Designing a nanobody against a cupin type-2 domain-containing protein

The target, a cupin type-2 domain-containing protein: MRIDFNQIQEMTMPCLHGGPGEMSARFFGGEGGKLISCRIHPGGGIGLHSHPTSDDVNFVLLGTGLAVCDGQEESLEPGVCHICKKGSEHSIQNTGEGDLVLLTVVVEREDGREKDT

The starting nanobody, numbered sequentially along its chain: QVQLVESGGGMVQPGGSLRLSCAASGFTFRRYFMAWVRRAPGKGPEWVSTIFDDGDLTYYADSVKGRFTISRDNAKNTLYLQMNSLKPEDTALYYCARTTYLPTLSTSGVDDYWGQGTQVTVSS

Here is the predicted structure of the unmutated complex.
């Protein structure tokens, strides 16, 4: 499967989960999870939310930000990967003067088999 | 097998209201973006509305904004479209659609599934 994000329409929207400001994003999703290419604009941030069924993997491509994950602060800069694991909660804030650019992979996880050998 | 079954269509006077439902089965409903698409007589498909997998955000075509409300119940695997202030130009076959993009745009060979549709007729 090949997905060309340059051919997906970018949408400008309020930041997800009640966060401040705006973001512009491209979404691709299905059974296994989501791929998200997004730009969180200055002053923007994704509000605090939980991931009860998925891991949320965020590669920082450009900009400066701060994640708060289970109450722990994590600085965001290019080359950093922020991971919110299943069962955890997090928020992501743009703290820079330009866009905070993320490539996000939401990986859906099957529950009910982690105890089996 | 993916199944999408629309219901709640009918005949209504201009200014009236209808609520469409879509029962989904054969896939994990809460993991997919969902949309309503309509096809008027002699016309191609027209995107109406899209809702995020968790229902956090909703989007509407300009022609229906302020009159239609999309919603979902992930516990019941059901998508809804509340249609108010109906106009004759809303007359169409309305389809529930499972989609992989927001808004509903297909740019590659990614599967979209549609139901059989429910007819909405708005006549004076």
């Amino acid at each position: 499967m090949r997905i060309d994000f340059n051919q997906i329409q970018e949408m400008t929207m309020p930041c997800l989960h009640g966060g401040p400001g705006e973001m512009s994003a491209r979404f691709f999703g299905g059974e296994g999870g989501k791929l998200i290419s997004c730009r969180i604009h200055p002053g923007g941030g994704i509000g605090l939310h939980s991931h009860p069924t998925s891991d949320d993997v965020n590669f920082v491509l450009l900009g400066t930000g701060l994640a708060v994950c289970d109450g722990q602060e994590e600085s965001l800069e290019p080359g950093v990967c922020h991971i919110c694991k299943k069962g955890s909660e997090h928020s992501i804030q743009n703290t820079g003067e330009g866009d905070l650019v993320l490539l996000t992979v939401v990986v859906e996880r099957e529950d009910g088999r982690e105890k089996d050998t | 097998q993916v199944q999408l079954v629309e219901s709640g269509g009918g005949m209504v006077q201009p200014g009236g209201s209808l609520r469409l439902s879509c029962a989904a089965s054969g896939f994990t409903f809460r993991r997919y973006f969902m949309a309503w698409v309509r096809r008027a007589p002699g016309k191609g498909p027209e995107w109406v509305s899209t809702i995020f997998d968790d229902g956090d955000l909703t989007y509407y075509a300009d022609s229906v904004k302020g009159r239609f409300t999309i919603s979902r119940d992930n516990a019941k695997n059901t998508l809804y479209l509340q249609m108010n202030s109906l106009k004759p130009e809303d007359t169409a076959l309305y389809y529930c659609a499972r989609t992989t993009y927001l808004p509903t745009l297909s740019t590659s060979g990614v599967d979209d599934y549609w139901g059989q549709g429910t007819q909405v007729t708005v006549s004076s």

All structures and binding effects here are computed predictions, not experimental findings.

Under R31K+Y101D, predicted affinity moved sharply downward from the start. The binder's Arg31, in CDR1, had formed salt bridges with target Glu31 and Glu108, while Tyr101, in CDR3, lay against target Ile8 and Phe28. The variant could not be placed reliably. Lysine's different geometry, or an acid beside a hydrophobic patch, may have been responsible.

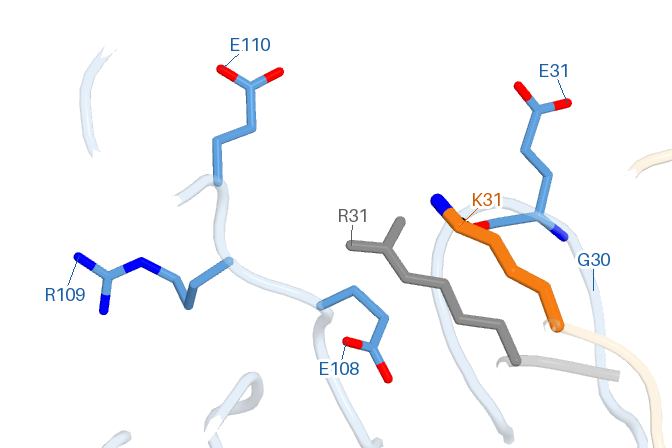
R31K near target Glu31 and Glu108, with the old side chain gray, the new one orange and target residues blue. Dashes in these pictures mark polar contacts in a single prediction; the text follows the consensus of the predictions, so the two can differ.

Computationally, the binder carrying L57V+T104K bound more favorably than the start and became the parent. In CDR2, the shorter Val57 only grazed target Met13 and Leu16, but binder Phe52 gained contact with target Met11, perhaps through repacking. Neither residue at binder position 104 made steady contact.

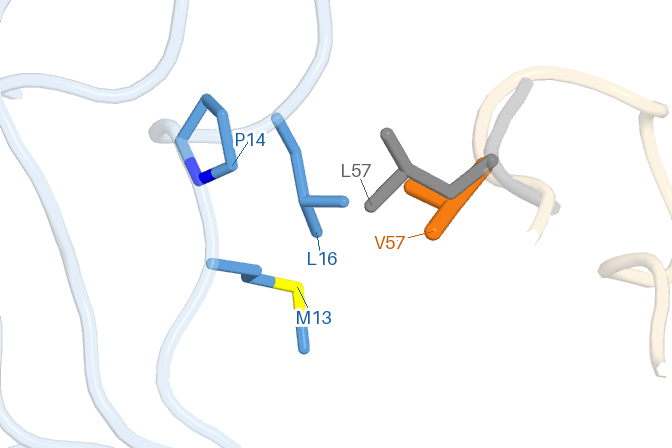
L57V beside target Met13 and Leu16.

With R30S+D56I+K104R in place, predicted binding fell. The binder lost Asp56's hydrogen bond to the backbone of target His17 and Arg30's faint contact with target Glu110, either of which could have mattered. Position 104 remained unengaged.

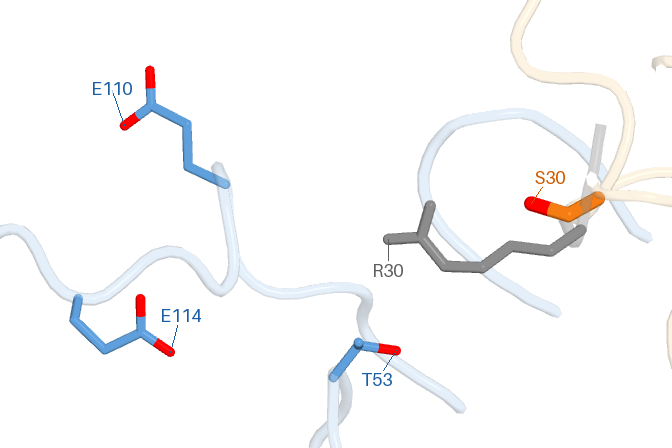
R30S near target Glu110 and Glu114.

The binder with R30S+F52L+D56I+L102P was predicted to underperform the parent by far. Its Phe52 had spanned target Met11, Met13, Leu16 and Phe27, whereas leucine reached only the last. Proline, which has no backbone NH, lost position 102's backbone hydrogen bond to target Phe27 and met target Ile8 instead. The binder shifted, gaining some contacts but giving up two hydrogen bonds and a salt bridge to target Glu31.

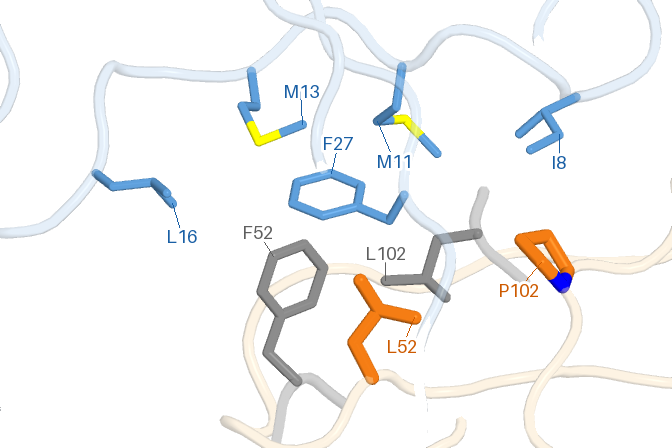
L102P and F52L with target Ile8, Met11 and Phe27.

Under R31F+Y32H+F52W, modelled affinity dropped steeply. The binder's Phe31 still lay against target Glu31 and Glu108 but could not pair with their charges, a likely cost. Its His32 still hydrogen-bonded to target Glu31, though Thr28 no longer did, and Trp52 lost touch with target Met11.

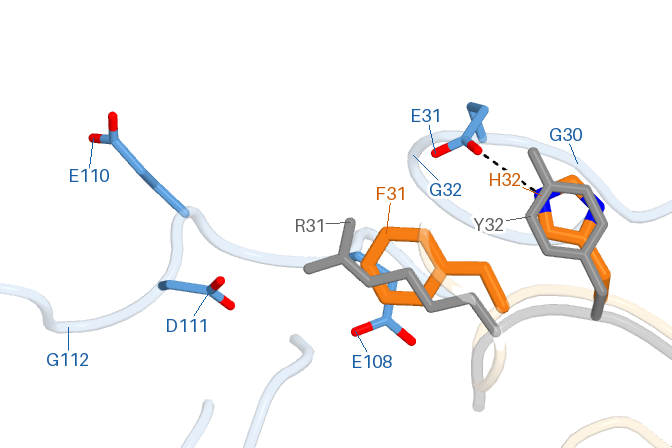
R31F and Y32H beside target Gly30, Glu31 and Glu108.

Computationally, the design carrying R31N+F52Y+D53S+D56K bound far less favorably than the parent, and no dependable complex emerged. It removed the binder's charged partners for target Glu31, Glu108 and Lys34, the last of which had paired with Asp53. Lost charge complementarity was a plausible cause.

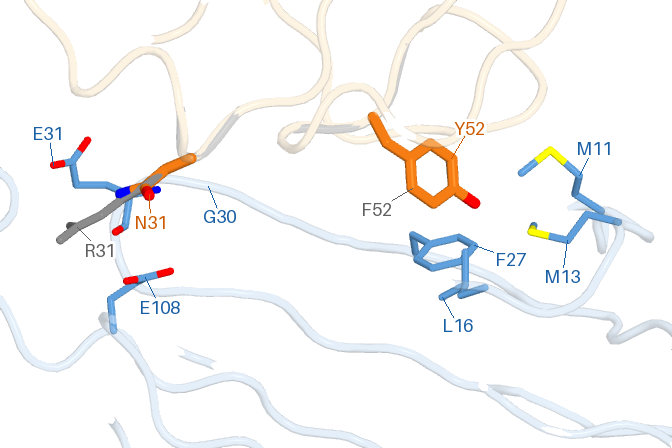
R31N and F52Y laid onto the parent's pose, near target Glu31, Glu108 and Phe27.

With F52L+G109D in place, expected binding fell. The binder's Leu52 kept only target Phe27 of the ring's partners, and Asp109 made no lasting contact. The salt bridge to target Glu31 and the backbone bond to target Phe27 also disappeared, suggesting a loosened interface with nothing gained in return.

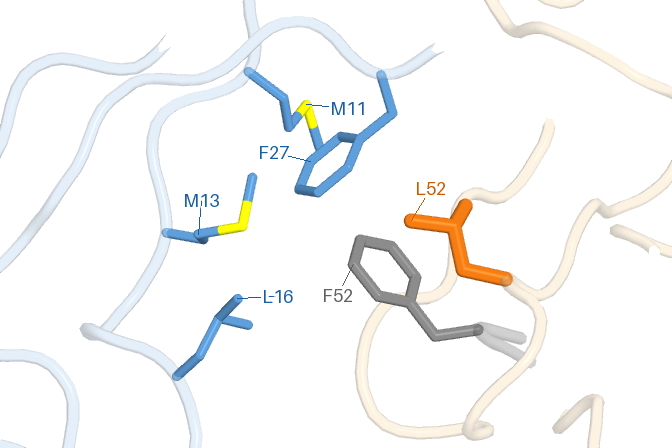
F52L among target Met11, Met13, Leu16 and Phe27.

The binder with F52L+L102I+L105Y+G109D was predicted to outbind the parent and replaced it. Its Ile102 traded leucine's contacts with target Phe27 for a backbone hydrogen bond to target Gln9 and packing against Gln9 and Met11, while Tyr105 brushed target Gln7. The binder shifted, bringing its Phe33 onto target Phe28 and Gly29 but losing the salt bridge to target Glu31. Since F52L+G109D alone had done worse, the gain depended on L102I, L105Y or both. Isoleucine's preference for an extended backbone may have suited the new pairing.

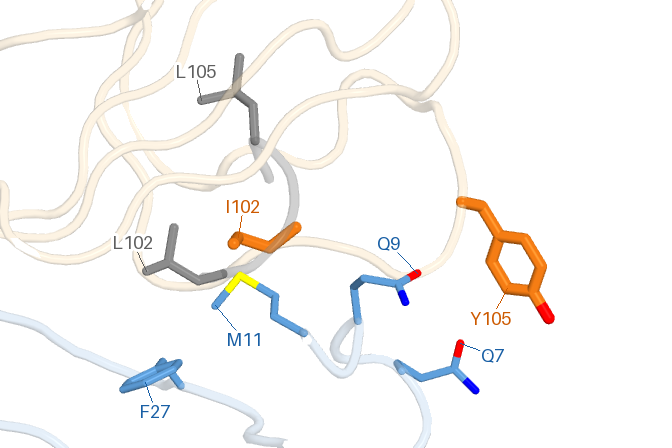
L102I and L105Y with target Gln7, Gln9, Met11 and Phe27.

Under Y32F+Y101D, predicted affinity moved downward. Lacking a hydroxyl, binder Phe32 kept its packing but lost the hydrogen bond to target Glu31. The binder's Asp101 still met target Ile8 but no longer Phe28, a surface probably better served by a ring than by a small acid.

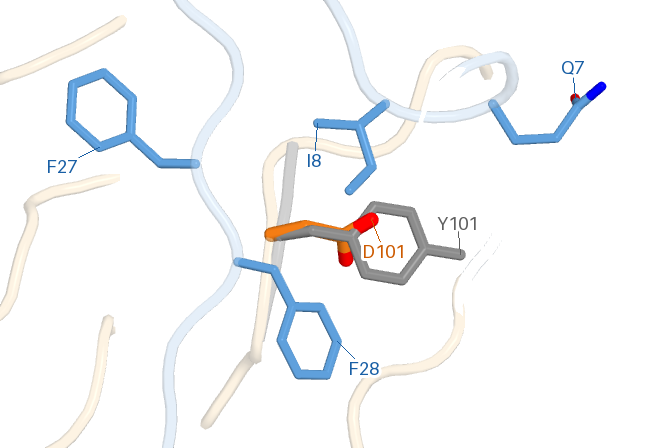
Y101D near target Ile8 and Phe28.

Computationally, the binder carrying T99V+T107V+S108E compared favorably with the parent, and these CDR3 changes were kept. None of the old residues had steadily touched the target, and of the new ones only Val99 skimmed it, at Gly29. The contacts did not explain the gain.

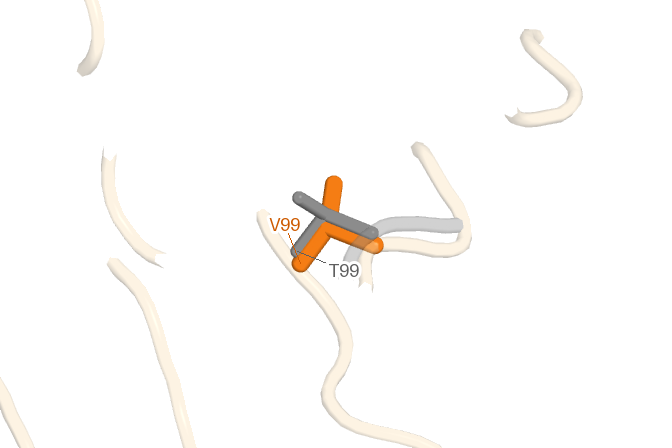
T99V, with no target residue close enough to be drawn.

With F27Y+F33R+T100L+Y105H in place, computed binding fell sharply, and the binder's placement became uncertain. Its Phe33 had covered target Phe27, Phe28, Gly29 and Lys34, so arginine there would put a positive charge beside aromatic rings and a lysine. Leucine might also have disturbed binder Thr100's close fit against target Gly29.

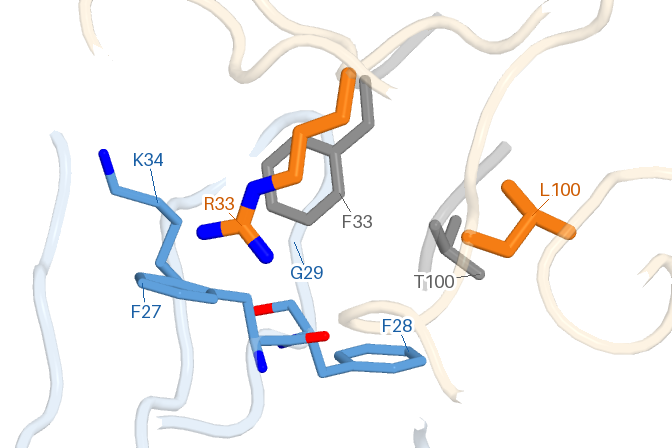
F33R and T100L laid onto the parent's pose, beside target Phe28, Gly29 and Lys34.

The binder with G26T+F29N+D53E+T100Y was predicted to underperform the parent. Its Glu53 preserved the salt bridge to target Lys34, and Tyr100 kept the backbone bond to target Gly29, though its packing moved from that glycine to Gly30. Binder positions 26 and 29 stayed off the interface. Elsewhere, binder Thr28 lost target Glu31 and Tyr59 lost target Gln9, so the cost may have been indirect.

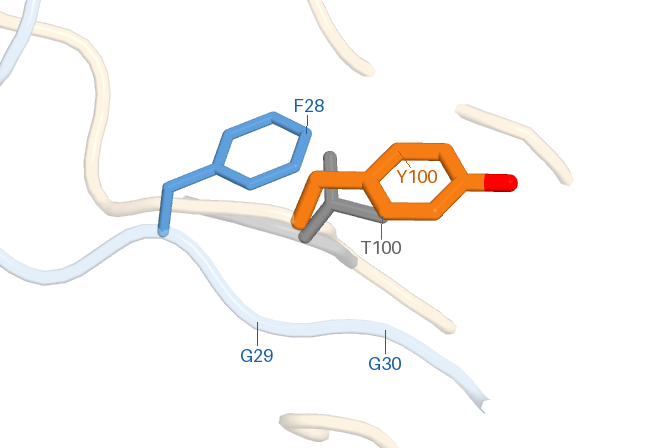
T100Y against target Phe28, Gly29 and Gly30.

Under G26Q+F27Y+T100I, modelled affinity moved far downward. Binder positions 26 and 27 had no steady contact before or after, but Ile100 lost threonine's packing on target Phe28 and its backbone bond to Gly29. The binder shifted, and its Ile102 lost the bond to target Gln9. This suggested that CDR3's backbone pairing was important and sensitive to side-chain changes.

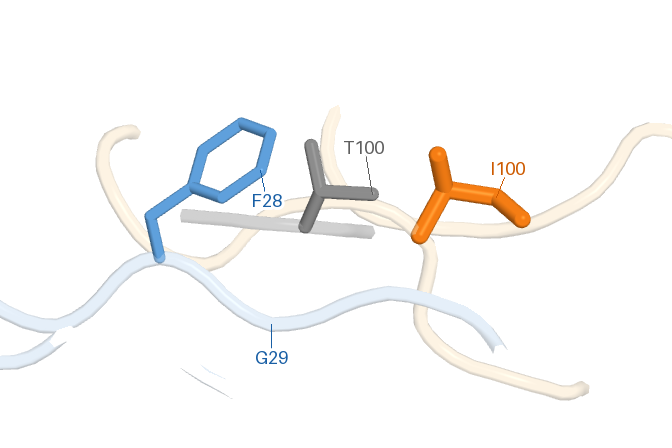
T100I near target Phe28 and Gly29.

Computationally, the design carrying D56I+D111V bound more favorably and became the parent. By then binder Asp56 only grazed target His17, so it had no hydrogen bond there to lose. Neither new residue made steady contact. Removing two negative charges might have helped near an acidic site, but the contacts offered no explanation.

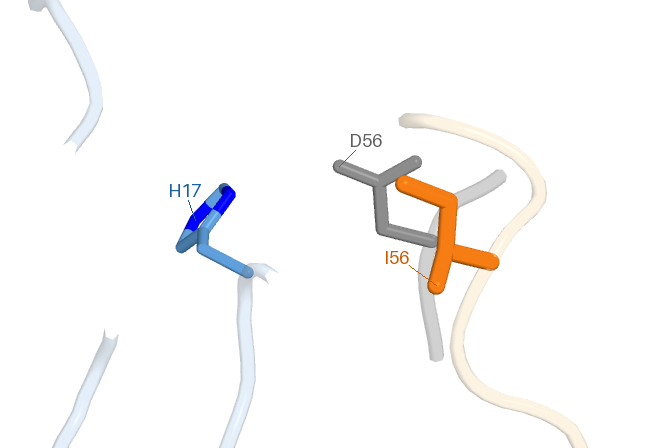
D56I near target His17.

With Y32V+Y101F in place, predicted binding fell a long way. The binder's Val32 lost tyrosine's packing on target Gly30 and hydrogen bond to Glu31, and new contacts from binder Thr28 and Arg31 did not compensate. Its Phe101 still lay against target Ile8 and Phe28, making Y32V the likelier cause, although it was never tested alone.

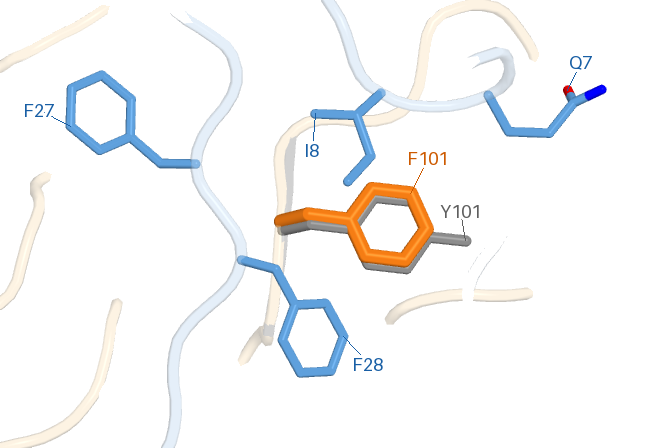
Y101F beside target Ile8 and Phe28.

The binder with R31M+F33Y+T58W+T100I was predicted to fall far short of the parent, and it found no reliable placement. Methionine could not keep binder Arg31's salt bridge to target Glu108. The other changes altered two residues fitted against target Phe28 and Gly29 and added bulk near target Met11, so no single cause could be assigned.

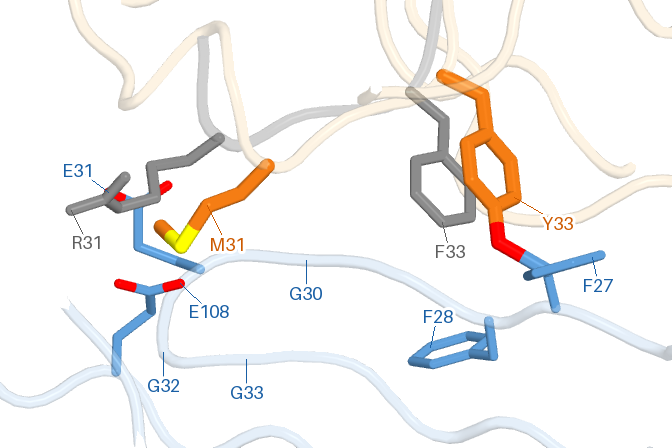
R31M and F33Y laid onto the parent's pose, near target Phe27, Phe28, Glu31 and Glu108.

The best design, predicted to bind far better than the start, carried F52L+D56I+L57V+T99V+L102I+T104K+L105Y+T107V+S108E+G109D+D111V.

Its sequence was: QVQLVESGGGMVQPGGSLRLSCAASGFTFRRYFMAWVRRAPGKGPEWVSTILDDGIVTYYADSVKGRFTISRDNAKNTLYLQMNSLKPEDTALYYCARVTYIPKYSVEDVVDYWGQGTQVTVSS

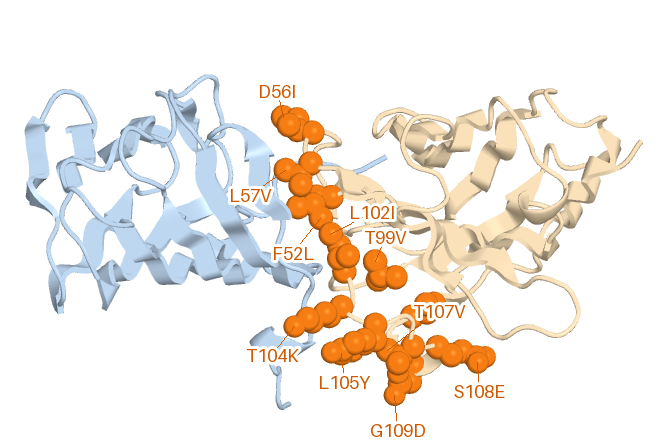
The final complex, with the target pale blue, the binder pale orange and side chains that differ from the start as orange spheres.

For this target, the predictions favored a CDR1 that complemented the acidic patch, with Arg31 pairing with target Glu108, and Thr28 and Tyr32 hydrogen-bonding to target Glu31. They favored a nonpolar ring at binder position 33, over target Phe27 through Gly29, and an acid at 53, opposite target Lys34. The binder's Leu52, Val57 and Tyr59 supplied hydrophobic cover for target Met11, Met13 and Phe27, although Leu52 was favored only alongside Ile102 and Tyr105.

In CDR3, the favored arrangement bonded the backbones of Thr100, Ile102 and Lys104 to target Gly29, Gln9 and Gln7, respectively, with Tyr101's ring on target Ile8 and Phe28. The predictions argued against replacing binder Arg31, Tyr32 or Phe33, enlarging Thr100, or placing an acid at 101 or proline at 102, though each of these cautions rested on designs with several changes.